The surface that this nanobody covers on its target, a dinitrogenase iron-molybdenum cofactor biosynthesis protein from Acidaminococcus fermentans, spans strands, helices and loops and mixes nonpolar with charged side chains. All structures and binding effects described here are predicted by computation, and none is measured in a laboratory.

Target sequence: MKLAVTYDPKNGEIFQHFGRTEYFKVYDLADGKVQKAEVCSTQGQGHGALVGVLRQLGAEAVICGGIGGGAQEGLKKAGIAFYGGCSGQADQAVEDFLADKLQYQEDIQCDHHGEHHHGECHH

Starting binder sequence: EVQLVESGGGLVQPGGSLRLSCAASGFTFRYFDMSWVRQAPGKGLEWIGRIRRNGKTDYNPSLESLVTISRDNSKNTLYLQMNSLRAEDTATYYCARLVGDGPSGFDPDSFYWGQGTTVTVSS

Computed backbone of the complex, before any changes:
């Protein structure tokens, strides 16, 4: 299985804005372990093209922070699962995923969570 | 491509039992949560339950005593065991791979549904 993470190579953290990520870290998962990982550039491709980048990378799922409704819909149509509202070290999030203890926001609507929002919720 | 194929439906008498199967392909089944949903004739979709990748289950409280969800990761197969069936359990039953959604809310826009298998409970 290939699991992607929106990635900040400067600090190894999950990049918080799906639509603006310049990198994905792609993990090959097998036998409950990370077999290898590679940092992949989005090559400056913008918001609407990132789902296509994940498809080309063969990702079956993505871990991210905030994610807008358009990107969510695109991932759903591409058959790519997403785990939003995640933060911290990318490598740790993948270990938590493998251990089935990843903390993510179910039913995420945007990076503003809670009750009704009046601000922009999309990236 | 993700494909989900349900089987095992048919005619059963009230009080009877039935086991439904869902064959999954086109994704790494063991890493995804799976769900069962049903639709009675002329009614909306009703969430039955979810089995997580670690085997933990969550059920619709109104159905919890009647159903058991299980999975066999070696066969890429999801199961629904139904017992003590009643006429109101007559429905088309679908397996689903929900993307980005948790058990806190039913989301019928979650993408990969099978064609369904029909269960008719009639005396």
């Amino acid at each position: 299985m290939k699991l992607a993470v929106t990635y900040d190579p400067k600090n190894g953290e999950i990049f918080q804005h799906f639509g603006r990520t310049e990198y994905f870290k792609v993990y090959d998962l097998a036998d409950g372990k990370v077999q290898k990982a590679e940092v992949c550039s989005t090559q400056g491709q913008g918001h609407g093209a990132l789902v296509g980048v994940l498809r080309q990378l063969g990702a079956e799922a993505v871990i991210c922070g905030g994610i807008g409704g358009g990107a969510q819909e695109g991932l759903k149509k591409a058959g790519i699962a997403f785990y939003g509202g995640c933060s911290g070290q990318a490598d740790q999030a993948v270990e938590d995923f493998l251990a089935d203890k990843l903390q993510y926001q179910e039913d995420i609507q945007c990076d503003h969570h809670g009750e009704h929002h009046h601000g922009e919720c999309h990236h | 491509e993700v494909q989900l194929v349900e089987s095992g439906g048919g005619l059963v008498q009230p009080g009877g039992s039935l086991r439904l199967s869902c064959a999954a392909s086109g994704f790494t089944f063991r890493y995804f949560d799976m769900s069962w949903v049903r639709q009675a004739p002329g009614k909306g979709l009703e969430w039955i339950g979810r089995i997580r990748r670690n085997g933990k289950t969550d059920y619709n409280p109104s159905l919890e005593s009647l159903v058991t969800i299980s999975r066999d990761n070696s066969k890429n197969t999801l199961y629904l065991q139904m017992n003590s069936l009643r006429a109101e359990d007559t429905a088309t039953y679908y397996c689903a791979r929900l993307v980005g959604d948790g058990p806190s809310g039913f989301d019928p826009d979650s993408f990969y549904w099978g064609q369904g298998t029909t269960v008719t409970v009639s005396s």

Residues are numbered sequentially along each chain, not by an antibody scheme. Each design edits the parent sequence, meaning the best one so far.

## Design 1

Q: Binder V99, in CDR3, rests against target K76. What does V99I do?

A: The edit is predicted to be harmless but brings no real gain, so the parent sequence stays. The binder shifts, I99 reaches target F82 as well as K76, and binder D101 moves away from the like-charged target D107. There seems to be room for an extra methyl group.

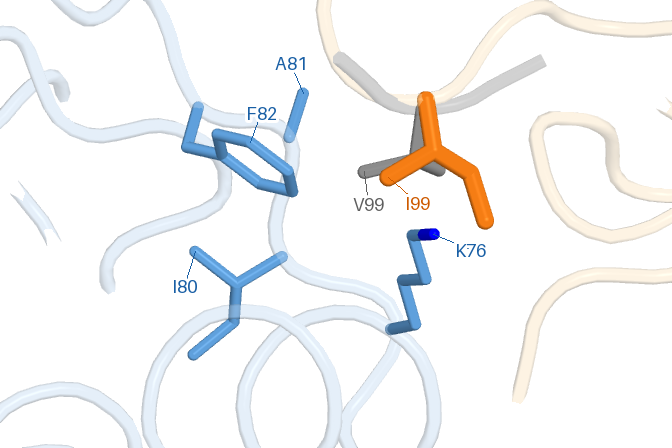
V99I, with the old side chain gray, the new one orange, and target K76, I80, A81 and F82 blue. These views use one predicted model apiece and draw its polar contacts as dashes; some don't hold up in repeat predictions, and the text doesn't count them.

## Design 2

Q: Binder N54, in CDR2, lies against target D100 and hydrogen-bonds to it. How does N54G fare?

A: Predicted affinity is higher, and N54G is carried forward. G54 bonds to target D100 through its backbone. Binder Y31 and R52 gain hydrogen bonds to the backbones of target G32 and D100, respectively, although binder D33 now lies near D100's like charge. Removing the side chain probably lets the loop settle closer.

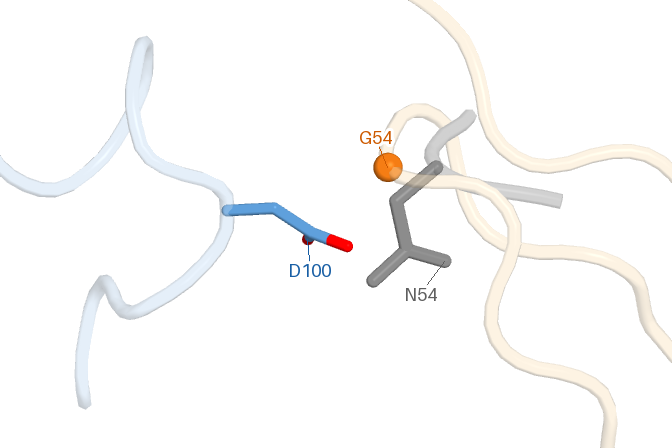
N54G beside target D100.

## Design 3

Q: V99D puts an acid where the binder's valine meets target K76. What follows?

A: This is a poorer predicted binder, and valine stays. In a shifted pose, D99 touches target A81 instead of pairing with K76, and binder S110 loses a hydrogen bond to that lysine. Since isoleucine is tolerated, the position appears to prefer nonpolar side chains.

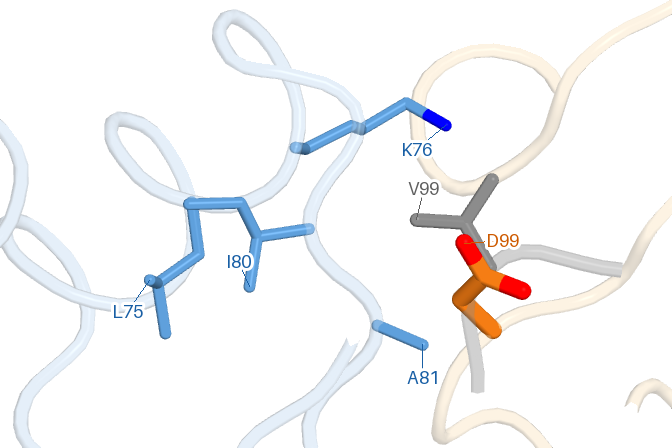
V99D with target L75, K76, I80 and A81.

## Design 4

Q: Binder R53, in CDR2, contacts target F97 and D100, hydrogen-bonding to the first's backbone and forming a salt bridge with the second. What is the effect of R53Y?

A: The edit is predicted to be very harmful and is dropped. No reliable placement of the binder emerges. Tyrosine lacks the positive charge that complements target D100, which may be the cause.

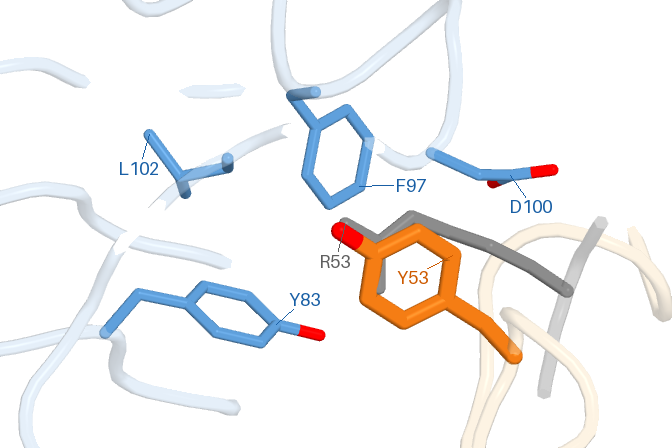
R53Y among target Y83, F97, D100 and L102.

## Design 5

Q: Binder F27, in CDR1, only grazes target E60. How does F27K compare?

A: It is superior by the score and becomes the parent sequence. K27 makes no lasting target contact, but the binder repositions. Its R52 gains a salt bridge to target E106 and loses its bond to the D100 backbone, while its T28 loses hydrogen bonds to target E60. The benefit may be indirect, as these contacts do not clearly explain it.

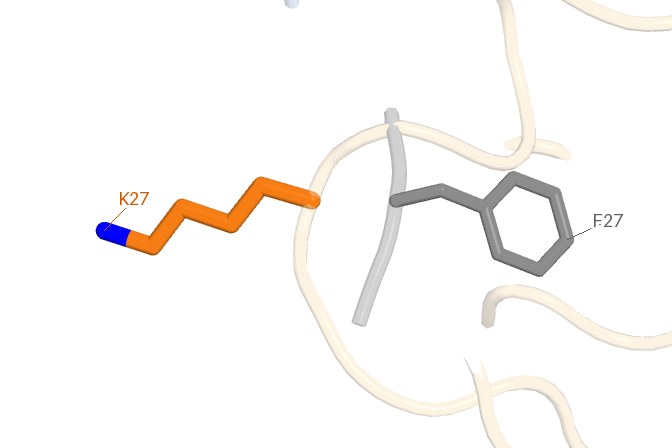
F27K, with the old binder overlaid on the new pose and no target residue near enough to draw.

## Design 6

Q: Binder G105, in CDR3, has no consistent contact with the target. What happens with G105S?

A: The edit is predicted to be helpful and is kept. S105 hydrogen-bonds to target D107, so the added hydroxyl plausibly contributes. Meanwhile, binder R52 leaves target E106 for a salt bridge and other contacts with target D100, and binder V99 loses touch with target F82.

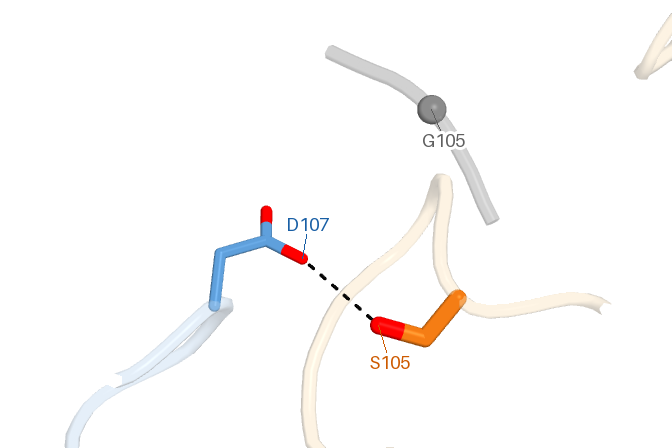
G105S near target D107, with the old binder overlaid on the new pose.

## Design 7

Q: Binder R30, in CDR1, brushes target D31 and G32. What does R30Y change?

A: Predicted affinity is much lower, so arginine remains. Y30 skims target G32 and L98. Binder Y31 loses its packing against target G32, and binder R52 gives up some contacts with target D100 while pairing with E106. Losing a positive charge near target D31 may matter, though such light contact hardly explains so large a drop.

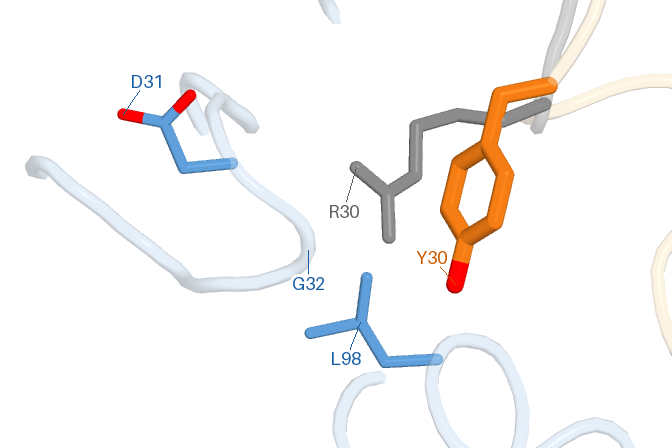
R30Y with target D31, G32 and L98.

## Design 8

Q: Binder D33, in CDR1, sits near another negative charge, target D100. What comes of the uncharged replacement D33L?

A: The design is far inferior by the score and is set aside. L33 meets target Y83, but binder Y31 and R52 lose the same contacts as with R30Y, and R52 again pairs with target E106. The aspartate may help orient R52, outweighing any repulsion.

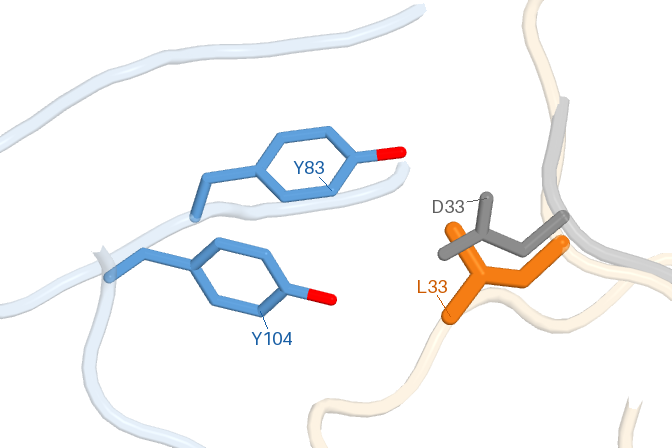
D33L next to target Y83 and Y104.

## Design 9

Q: Binder Y112, in CDR3, leans on target G79. How does Y112H perform?

A: Predicted affinity is about the same, and the parent sequence stands. H112 has no persistent target contact, suggesting that the tyrosine's packing adds little.

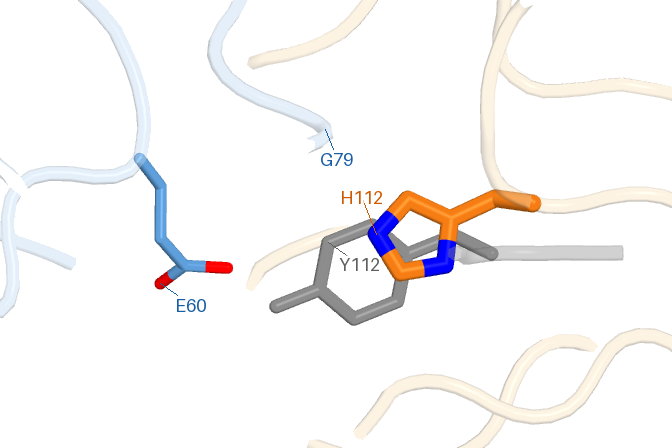
Y112H with target E60 and G79.

## Design 10

Q: Binder T28, in CDR1, sits against target M1. What does the longer side chain of T28M do?

A: It makes a much poorer predicted binder and is not kept. The modelled complex is too uncertain to assign contacts. Methionine may be too large for the space beside target M1.

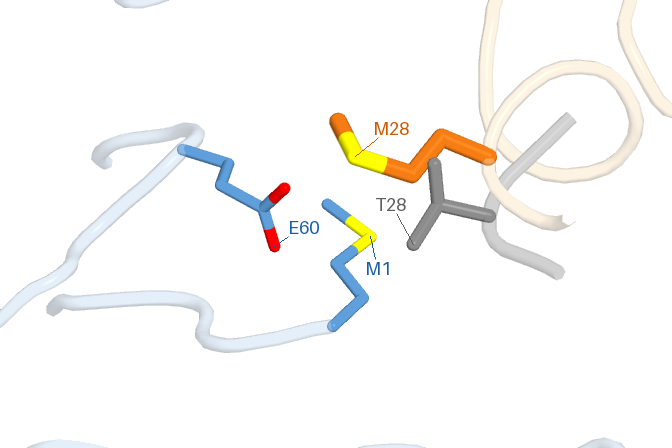
T28M beside target M1 and E60.

## Design 11

Q: Binder R53 now hydrogen-bonds to target Y83, alongside its F97 contacts and D100 salt bridge. What is the result of R53S?

A: Predicted affinity is far lower, and R53 is retained. The design has no dependable pose. With both bulky tyrosine and small serine faring badly, this position probably needs arginine's combination of reach and charge.

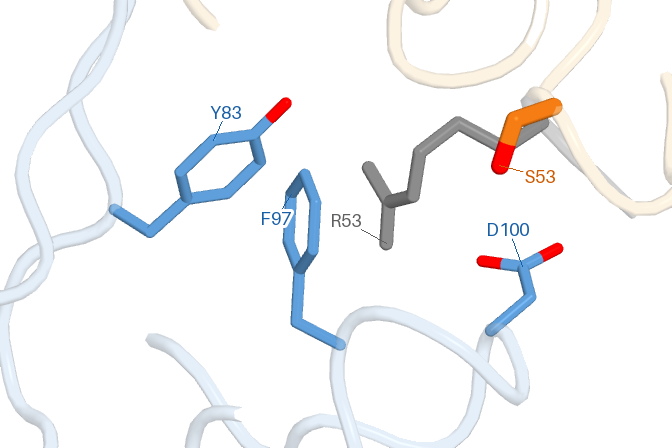
R53S overlaid on the parent's pose, with target Y83, F97 and D100.

## Design 12

Q: Binder Y31, in CDR1, nestles against target M1, L29, G32 and L98 and hydrogen-bonds to the target backbone at A30, D31 and G32. What happens when Y31F removes its hydroxyl?

A: The edit is predicted to be strongly harmful, so tyrosine stays. F31 keeps only the packing with target M1 and L29. Binder R52 also loses contacts with target D100, and binder S105 its bond to target D107. The hydroxyl likely fastens the ring to the target backbone, steadying the wider interface.

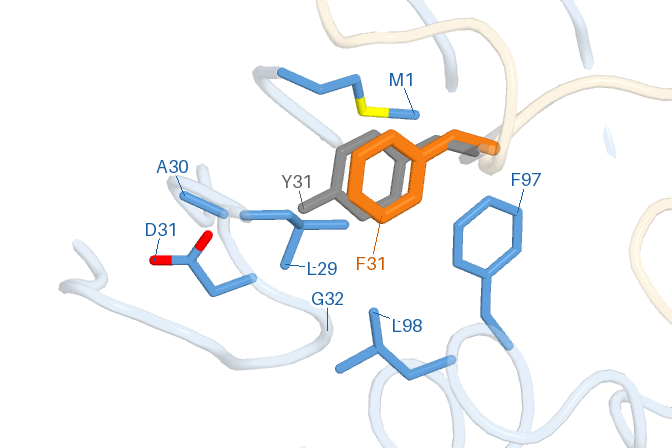
Y31F among target M1, L29, A30, D31, G32, F97 and L98.

## Design 13

Q: Binder G54 bonds to target D100 through its own backbone. How does adding a side chain with G54H turn out?

A: By the score it is far inferior, and glycine is kept. H54 touches and hydrogen-bonds to target D100, but the binder moves. Its R52 and V99 gain contacts with target E106 and F82, respectively, while its Y31 loses contacts with target L29, D31 and G32. Asparagine and histidine both trail glycine, suggesting that a side chain here compromises the fit elsewhere.

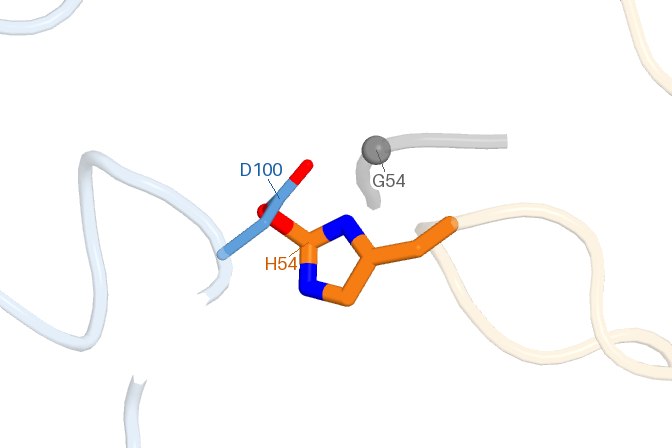
G54H next to target D100.

## Design 14

Q: T28A shortens the binder threonine that touches target M1. What is the outcome?

A: The two designs are about level by the score, so the parent sequence is unchanged. A28 still meets target M1, although binder S105 loses its bond to target D107. Taken with T28M, this suggests that small size matters more here than a hydroxyl.

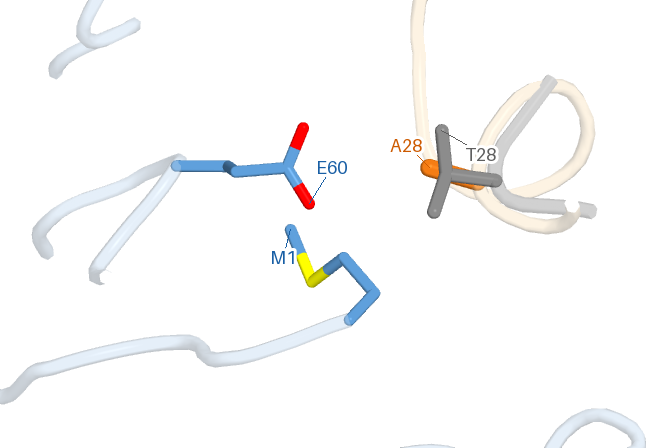
T28A with target M1 and E60.

## Design 15

Q: Binder F32, in CDR1, presses against target M1, E60 and A81. Where does F32V leave the design?

A: It is a far poorer predicted binder, and the edit is discarded. V32 has no stable target contact. Binder R53 gains packing with target D100, but binder R52, R53 and S105 each lose a hydrogen bond. Valine is probably too short to reach the patch that the ring covers.

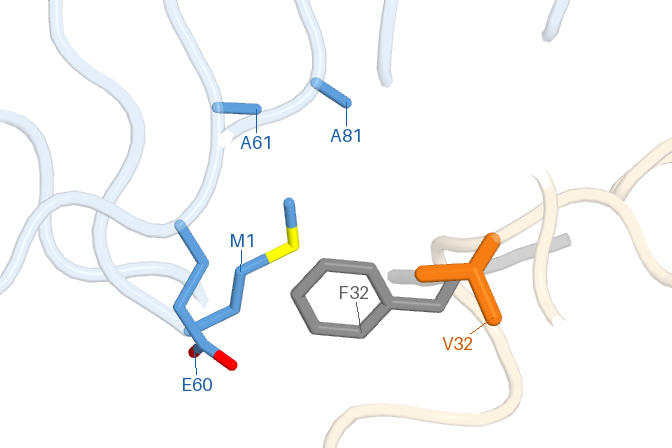
F32V with target M1, E60, A61 and A81.

## Design 16

Q: Binder R97, in CDR3, forms a salt bridge with target E60. What does R97Y do?

A: The edit is predicted to be severely harmful, and arginine stays. No trustworthy pose is found. Loss of the charge pair is a likely reason, though the ring's bulk could also contribute.

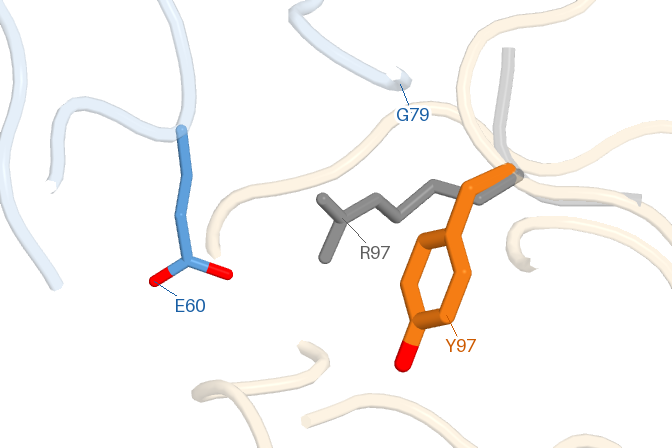
R97Y overlaid on the parent's pose, with target E60 and G79.

## The final design

The best design carries F27K, N54G and G105S. It is a far better predicted binder than the starting sequence, and its interface is modelled with confidence.

Final binder sequence: EVQLVESGGGLVQPGGSLRLSCAASGKTFRYFDMSWVRQAPGKGLEWIGRIRRGGKTDYNPSLESLVTISRDNSKNTLYLQMNSLRAEDTATYYCARLVGDGPSSFDPDSFYWGQGTTVTVSS

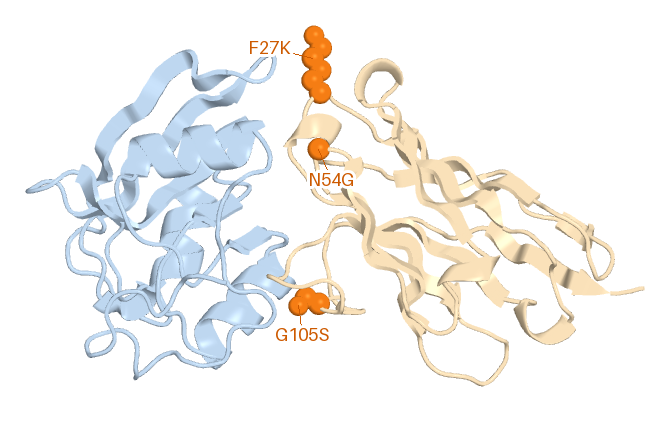
The whole final complex, with the target pale blue, the binder pale orange and side chains that differ from the start as orange spheres.

## What this target wants

The predictions favor two aromatic residues in the binder's CDR1: Y31, whose hydroxyl reaches the target backbone from A30 to G32, and F32, which covers target M1, E60 and A81. They also favor long, positive side chains facing the target's acids, with binder R53 at target D100 and binder R97 at target E60. Binder R50 and R52 form salt bridges with target E106 and D100, respectively, though no edit tests them.

Around these anchors, the predictions prefer glycine at binder position 54, a small residue at 28, a nonpolar one at 99, and serine at 105 facing target D107. Lysine is favored over phenylalanine at 27 for unclear reasons, while 112 tolerates histidine.

The edits predicted to be worth avoiding add bulk at binder positions 28 or 54, place an acid at 99, remove the Y31 hydroxyl or F32 ring, or replace R53 or R97 with uncharged residues. Binder R30 and D33 also deserve caution: their direct contacts look minor or unfavorable, yet the replacement tried at each sharply lowers predicted affinity.